The target is small ribosomal subunit protein bS16.

Target sequence: MVKIRLTRGGAKKRPFYHIIVTDVRSARDGRNIERLGYYNPVAQGAEPRVVLDTARVDHWVGNGAQLTDKVRNLYREAKSQAAAA

Starting antibody Fv, numbered sequentially along each chain: VH: EVQLVESGGGLVQPGGSLRLSCAASGFTFSDFYMNWVRQAPGKGLEWVGEIRSKAKSYTTHYAESVKGRFTISRDDSKNSLYLQMNSLKTEDTAVYYCARSGDVLYVFESEDEFMEPWGQGTTVTVSS VL: DIVMTQTPLSLSVTPGQPASISCKSSQSLVKKRVFIQLNWVLQKPGQSPQRLIYEAYLQDSGVPDRFSGSGSGTDFTLKISRVEAEDVGVYYCMQSLEGWTFGQGTKLEIK

The predicted pose of the binder on its target:
């Protein structure tokens, strides 16, 4: 029912994604429940590649939310960044 | 098209009162926070206050310089934002702008919902 | 109260050259653990303000790619990779964590 997924944002020439919680039953509208962070695949220098509130992800997963494969990988990356910092 | 239009500015004496309006169109007004920002002649921008969305129970917050004298309100049925200004001082002389914003956790439907559009402003002059 | 300090307050740039504006906040602008509440706003001559950058890094819709934001903690930078004549105006950093607070503004002029 509830998923955590990417949605395209940002400038037309620069790929950028928001990491959002959605209710898939409202697929026509793509109704978004909460924004949990963002993913910048072309981040350079000090720009963050992944910004994600992993504690909030854990909350939604604990309430039955499903992660897309891409979000699962970004979640692992964000957890790894927090552990190394 | 998202539009914000301020009105109600004018000349008023110190100690007087004035009510500003901001008419909004092109978006679901009740979903957004609204702000008032002012700019004194030749000066920078100064935040006046906010009123939050319906989902946040329309709570308000004010800059210290106007707290107790200014009141922000909204009427979602009329897509309108208001600023009631009482006990006006000469330092309240400015162009007043309304501006749309949202909660950091806000879930947007389109790129237009990320924009924080500003109105064109209305001029308030407080002078004896 | 959060204080926002901009440097420089005035900047004169030859067209095509880069520009950089610094902004410092008196405290961290992080909200909900990850969202940096730092914005860049431009007011062009005779116009209303418009936001360029939000959450320190993210461009608003329609903002040219030559504008980029960066920073963390309390130190933030706006960069314009190649200044154009249409970029003249006053640039403000703004915190949005507790109400809004603007920096003093940086006036950008073409040399």
């Amino acid at each position: 029912m509830v998923k955590i997924r990417l949605t395209r944002g940002g400038a037309k020439k620069r790929p950028f994604y928001h990491i959002i919680v959605t209710d898939v039953r409202s697929a026509r509208d793509g109704r978004n429940i909460e924004r949990l962070g963002y993913y910048n695949p072309v981040a350079q220098g000090a720009e963050p590649r992944v910004v994600l509130d992993t504690a909030r992800v854990d909350h939604w997963v604990g309430n039955g939310a499903q992660l897309t494969d891409k979000v699962r990988n970004l979640y692992r990356e964000a957890k790894s960044q927090a552990a190394a910092a | 098209e998202v539009q914000l239009v301020e009105s109600g500015g004018g000349l008023v004496q110190p100690g007087g009162s004035l009510r500003l309006s901001c008419a909004a169109s092109g978006f679901t007004f009740s979903d957004f926070y609204m702000n008032w920002v002012r700019q004194a002649p030749g000066k920078g921008l100064e935040w006046v206050g906010e009123i939050r969305s319906k989902a946040k129970s329309y709570t308000t917050h004010y800059a210290e310089s106007v707290k107790g004298r200014f009141t922000i309100s909204r009427d979602d049925s009329k897509n309108s934002l208001y600023l009631q200004m009482n006990s006006l001082k000469t330092e309240d002389t400015a162009v007043y702008y309304c501006a749309r914003s949202g909660d950091v956790l806000y879930v947007f439907e389109s790129e237009d919902e990320f924009m924080e559009p500003w109105g064109q402003g209305t001029t308030v002059t407080v002078s004896s | 109260d959060i204080v926002m300090t901009q440097t420089p307050l005035s900047l004169s740039v030859t067209p095509g050259q880069p520009a950089s504006i610094s902004c410092k906040s008196s405290q961290s602008l992080v909200k909900k653990r990850v969202f940096i509440q730092l914005n860049w706003v431009l007011q062009k001559p005779g116009q209303s303000p418009q936001r360029l950058i939000y959450e320190a890094y993210l461009q608003d819709s329609g903002v040219p790619d030559r504008f980029s934001g960066s920073g963390s903690g309390t130190d933030f930078t706006l960069k314009i990779s190649r200044v154009e004549a249409e970029d003249v105006g006053v640039y403000y950093c703004m915190q949005s964590l507790e109400g809004w607070t603007f920096g003093q503004g940086t006036k950008l002029e073409i040399k």

All structures and binding effects described here are computed predictions, and nothing has been measured.

## Mutant 1: VL 35 and 54

Problem: The starting design is the current lead. What happens with VL Phe35→Tyr in CDR-L1 and VL Tyr54→His in the framework?

Solution: The mutant is predicted to bind far worse. VL Phe35 lies against target Arg35, Leu36 and Gly37 on a strand, while VL Tyr54 has no stable target contact. The added hydroxyl may be costly to bury, but the mutant has no reliable pose, and neither substitution is isolated.

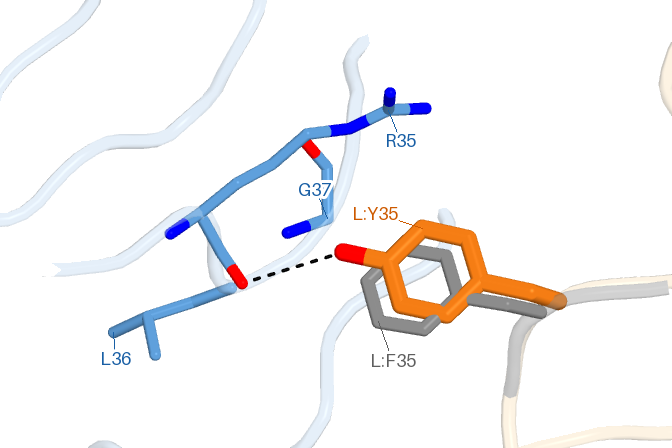
VL Phe35→Tyr beside target Arg35, Leu36 and Gly37, with the old side chain gray, the new one orange and target residues blue. The close-ups each come from a single predicted structure, whose polar contacts are dashed; the text goes by what most predictions agree on, which may be fewer bonds.

## Mutant 2: VH 107 and VL 34

Problem: How do two polar substitutions fare, VH Val107→Asn in CDR-H3 and VL Val34→His in CDR-L1?

Solution: Together they rank far worse. In the current lead, VH Val107 touches target Asn32, and VL Val34 rests on target Val51 and Asp53. Polar groups may suit these packing roles poorly, although the mutant cannot be placed well enough to tell.

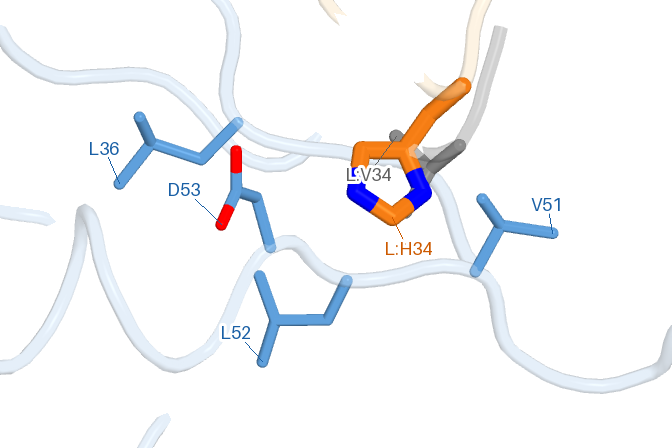
VL Val34→His near target Leu36, Val51, Leu52 and Asp53.

## Mutant 3: VH 109

Problem: What does VH Glu109→Tyr do in CDR-H3?

Solution: It is predicted to impair binding. The glutamate only grazes target Arg31, yet with tyrosine the pose becomes uncertain. So faint a contact explains little, though a longer-range attraction between opposite charges may be lost.

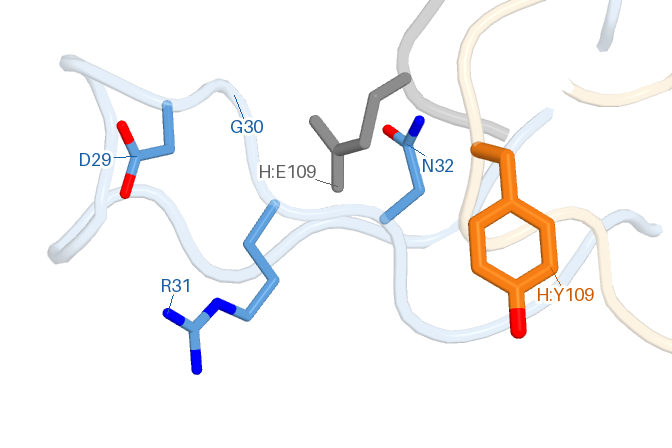
VH Glu109→Tyr, overlaid on the earlier pose, near target Asp29, Gly30, Arg31 and Asn32.

## Mutant 4: VL 35 and 57

Problem: Suppose two aromatic side chains shrink, through VL Phe35→Leu and, in CDR-L2, VL Tyr57→His. What follows?

Solution: The pair underperforms badly in silico. VL Phe35 normally covers the target strand around Leu36, and VL Tyr57 leans on target loop residues Glu47 and Pro48. Both patches may lose packing surface, but no dependable pose shows the new contacts.

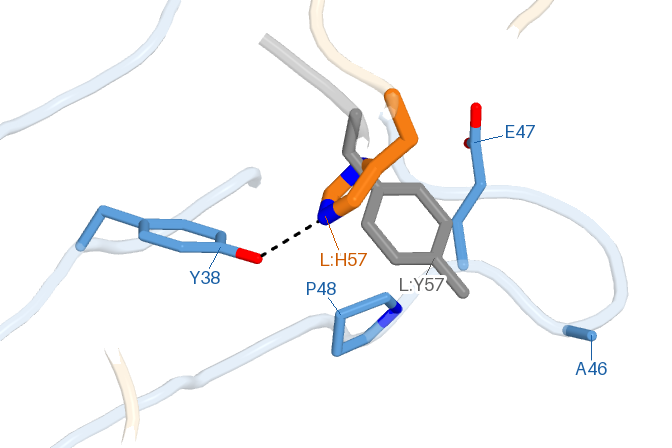
VL Tyr57→His near target Tyr38, Ala46, Glu47 and Pro48.

## Mutant 5: Phenylalanine at VL 34

Problem: What if a nonpolar side chain grows, as in VL Val34→Phe?

Solution: By the model, the mutant is far less likely to bind. Valine fits against target Val51 and Asp53, whereas phenylalanine yields no trustworthy pose. Since both are hydrophobic, size or shape is the probable difficulty.

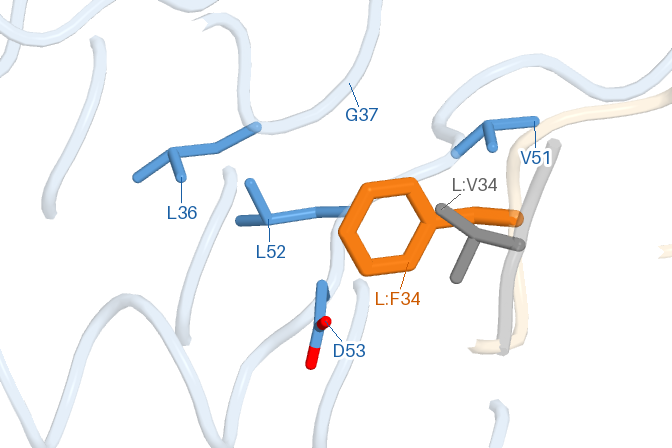
VL Val34→Phe, overlaid on the earlier pose, near target Leu36, Val51, Leu52 and Asp53.

## Mutant 6: Leucine at VL 34

Problem: And VL Val34→Leu, which adds just one carbon?

Solution: This ranks worse than the current lead. Leucine still meets target Val51 and Asp53, but the binder shifts and VL Arg33 loses its salt bridge to target Asp53. The longer side chain seems to find room at its neighbour's expense.

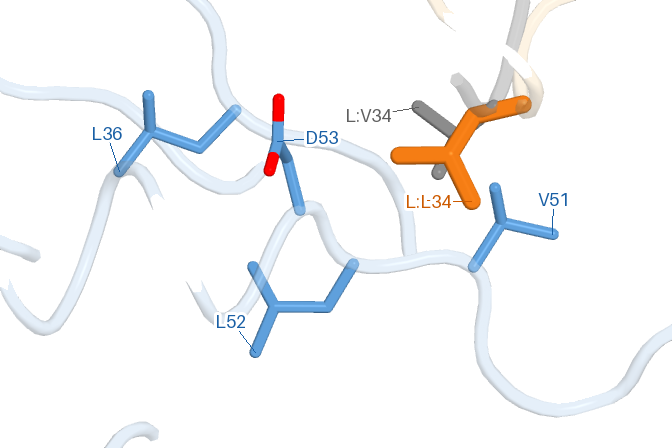
VL Val34→Leu beside target Leu36, Val51, Leu52 and Asp53.

## Mutant 7: VL 35

Problem: How does VL Phe35→Leu behave on its own?

Solution: Predicted binding is far worse. The ring's contact with target Arg35, Leu36 and Gly37 gives way to an uncertain pose, suggesting that a flat face suits this strand better than a branched chain. This substitution could account for mutant 4, so the effect of VL Tyr57→His remains unknown.

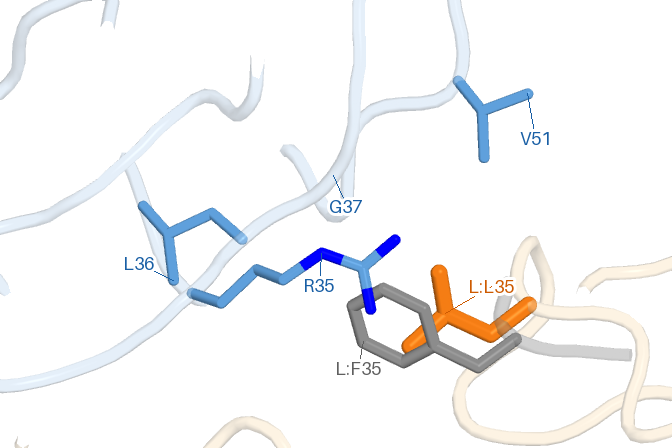
VL Phe35→Leu beside target Arg35, Leu36, Gly37 and Val51.

## Mutant 8: VH 108 and VL 34

Problem: What comes of pairing VH Phe108→Asn in CDR-H3 with VL Val34→Trp?

Solution: The mutant ranks far worse. VH Phe108 has no lasting target contact, VL Val34 sits against target Val51 and Asp53, and their replacements cannot be placed reliably. Crowding by tryptophan would fit the earlier results at VL 34, though the VH substitution may contribute.

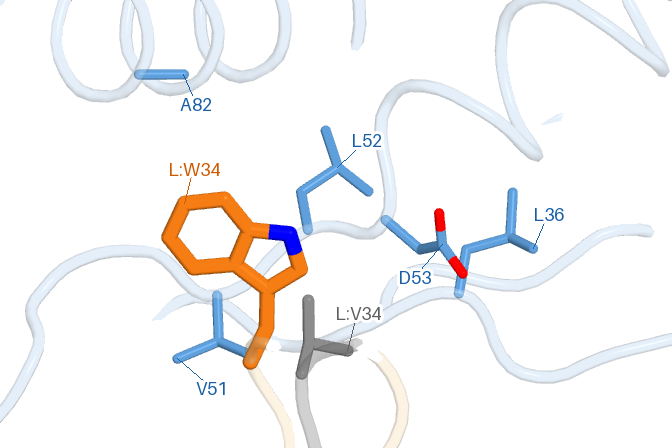
VL Val34→Trp near target Leu36, Val51, Leu52, Asp53 and Ala82.

## Mutant 9: VL 33

Problem: VL Arg33→Phe exchanges a charge for a ring in CDR-L1. Which way does the prediction move?

Solution: It is predicted to impair binding severely. Arginine forms a salt bridge with target Asp53, which phenylalanine cannot do, and no convincing pose emerges. That charge pair probably helps anchor the loop.

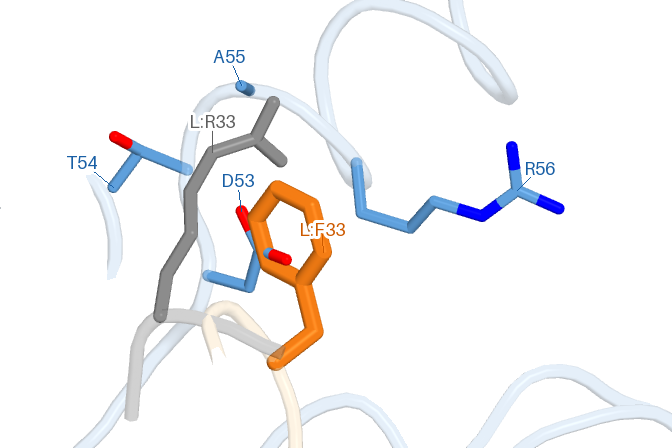
VL Arg33→Phe, overlaid on the earlier pose, near target Asp53, Thr54, Ala55 and Arg56.

## Mutant 10: VH 114

Problem: What should we expect from VH Phe114→Trp in CDR-H3?

Solution: The mutant is predicted to bind better and becomes the current lead. Phenylalanine rests against target His18. Tryptophan, with a broader ring and an NH donor, keeps that contact, hydrogen-bonds to the same histidine and reaches target Arg35.

The rest of the loop seems to settle too. VH Leu105 gains a hydrogen bond between its backbone and that of target Arg35, VH Tyr106 meets target Arg31, and VH Val107 gains a backbone hydrogen bond with target Asn32.

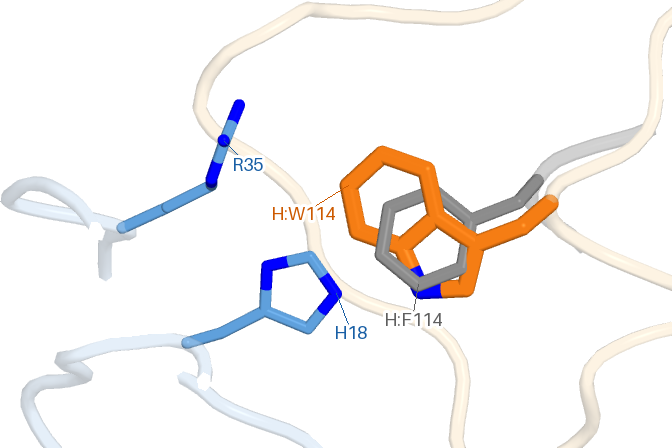
VH Phe114→Trp beside target His18 and Arg35.

## Mutant 11: VL 32

Problem: VL Lys32→Arg keeps a positive charge in CDR-L1. Does it matter?

Solution: It outperforms the current lead in silico and is carried forward. Lysine merely brushes target Asp53. Arginine forms salt bridges with target Glu34 and Asp53, hydrogen-bonds to the backbone of target Arg35 and lies against target Arg56. Its broad guanidinium group can serve several partners, which apparently outweighs the nearby like charge. Meanwhile, VL Val34 gains contact with target Leu52, and VH Val107 loses one with target His18.

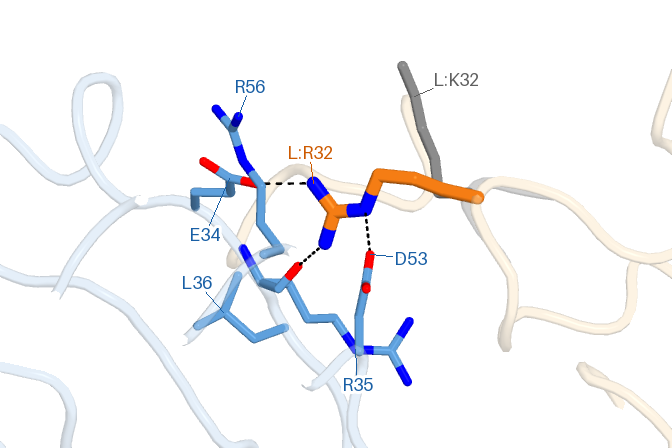
VL Lys32→Arg among target Glu34, Arg35, Asp53 and Arg56.

## Mutant 12: VH 106 and VL 32

Problem: What if VH Tyr106→Trp in CDR-H3 accompanies VL Arg32→Lys?

Solution: The combination ranks worse. At VH 106, tyrosine now only skims target Arg31 and Arg35, and tryptophan skims target Asn32 and Arg35. Lysine reduces the VL 32 network to a faint touch on target Asp53, and VL Arg33 loses contact with target Ala55. Given mutant 11, the return to lysine is the likelier cause.

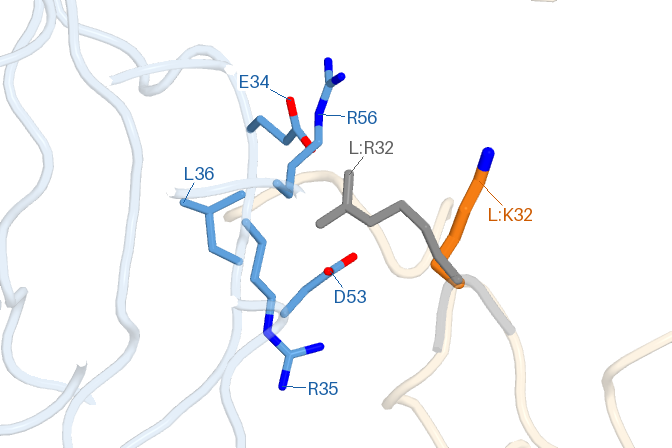
VL Arg32→Lys among target Glu34, Arg35, Asp53 and Arg56.

## Mutant 13: VH 105 and 106

Problem: How does CDR-H3 respond to VH Leu105→Thr with VH Tyr106→Lys?

Solution: The model makes binding far less likely. VH Leu105's backbone hydrogen bond with target Arg35 disappears, and neither new residue holds a target contact. The binder shifts, and VL Phe35 leaves target Leu36 and Gly37. Lysine may be repelled by target Arg31 and Arg35, or threonine may reshape the backbone; this pair cannot distinguish the two.

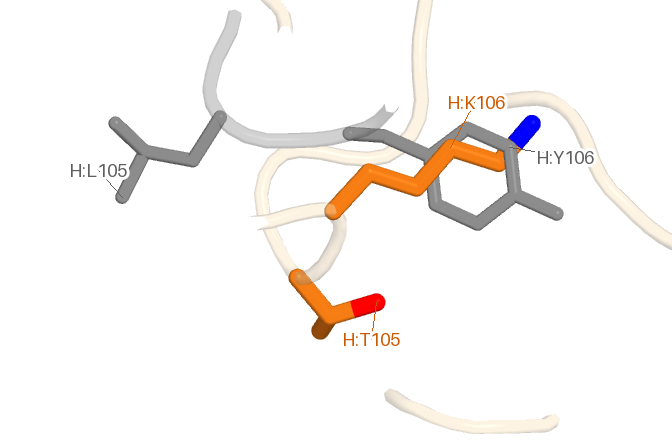
VH Leu105→Thr and VH Tyr106→Lys, with the earlier binder overlaid on the mutant's pose.

## Mutant 14: Tyrosine at VL 34

Problem: With VH Trp114 and VL Arg32 in place, what does VL Val34→Tyr do?

Solution: It underperforms by a wide margin in silico. Tyrosine keeps valine's contacts with target Val51, Leu52 and Asp53. However, VL Arg33 loses its packing against target Asp53 and Ala55, and framework VL Asp65 loses a salt bridge to target Arg14. Extra bulk here again appears to cost contacts elsewhere.

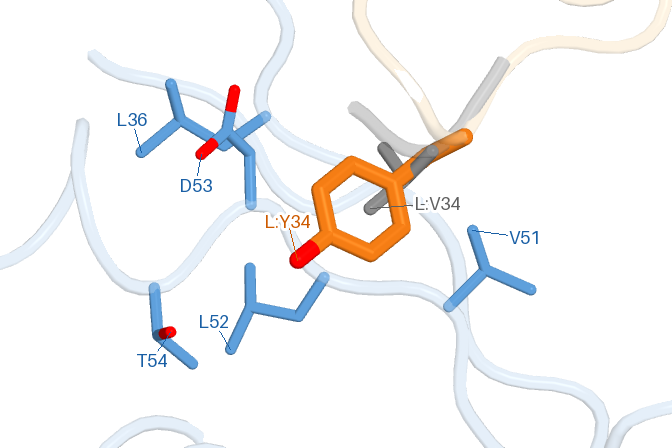
VL Val34→Tyr beside target Leu36, Val51, Leu52 and Asp53.

## Mutant 15: VH 106 and 115

Problem: Where do VH Tyr106→Gln and VH Met115→Thr, both in CDR-H3, take the design?

Solution: They are predicted to improve binding, and both enter the current lead. Tyrosine lightly touches target Arg31 and Arg35, glutamine just the latter, and neither residue at VH 115 steadily engages the target. VH Val107 gains packing against target Glu34, perhaps through a loop adjustment. The contacts explain little more, and neither substitution can be credited alone.

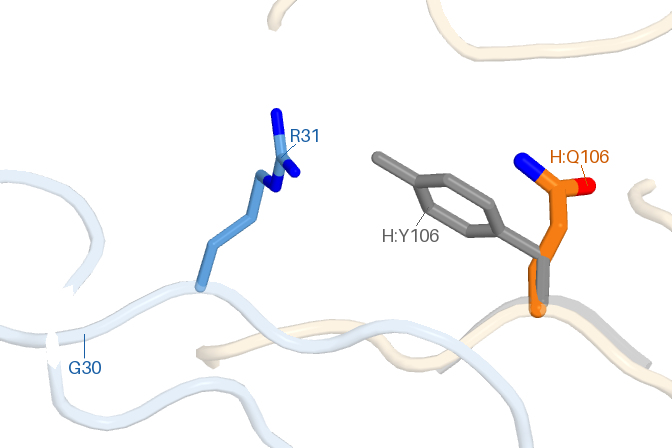
VH Tyr106→Gln near target Gly30 and Arg31.

## What bS16 asks of a binder

The best design overall carries VH Tyr106→Gln, VH Phe114→Trp, VH Met115→Thr and VL Lys32→Arg. It ranks far better than the start, and its interface is predicted with confidence.

Final sequence: VH: EVQLVESGGGLVQPGGSLRLSCAASGFTFSDFYMNWVRQAPGKGLEWVGEIRSKAKSYTTHYAESVKGRFTISRDDSKNSLYLQMNSLKTEDTAVYYCARSGDVLQVFESEDEWTEPWGQGTTVTVSS VL: DIVMTQTPLSLSVTPGQPASISCKSSQSLVKRRVFIQLNWVLQKPGQSPQRLIYEAYLQDSGVPDRFSGSGSGTDFTLKISRVEAEDVGVYYCMQSLEGWTFGQGTKLEIK

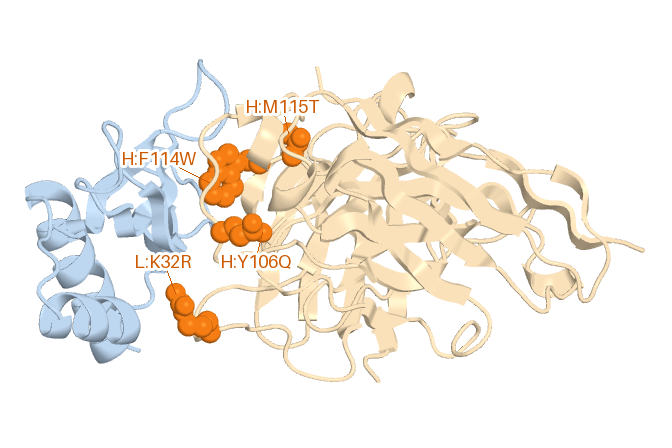
The whole final complex, with the target pale blue, the binder pale orange and side chains that differ from the start as orange spheres.

In CDR-L1, the predictions favor arginines at VL 32 and 33, both pairing with target Asp53 and the first also with target Glu34. Beside them they favor a compact valine at VL 34, against target Val51 to Asp53, and a flat phenylalanine at VL 35, over target Arg35 to Gly37.

In CDR-H3, they favor tryptophan at VH 114, against target His18 and Arg35, and a loop shape that preserves the backbone hydrogen bonds of VH Val104 and Leu105 with target Arg35. VH Val107 adds packing against target Ile20, Asn32, Glu34 and Arg35.

The modelled interface also pairs acidic VL Glu55 and Asp65 with target Arg35 and Arg14, respectively. VL Tyr57 covers target Glu47 and Pro48, and VL Leu58 covers target Phe16 and Tyr38, though none of these four binder positions is varied alone.

The predictions argue against enlarging VL Val34, trading the ring of VL Phe35 for leucine, or replacing charged VL Arg33 or VH Glu109 with an aromatic residue. Even a substitution that keeps its own contacts can rank worse when others are lost around it.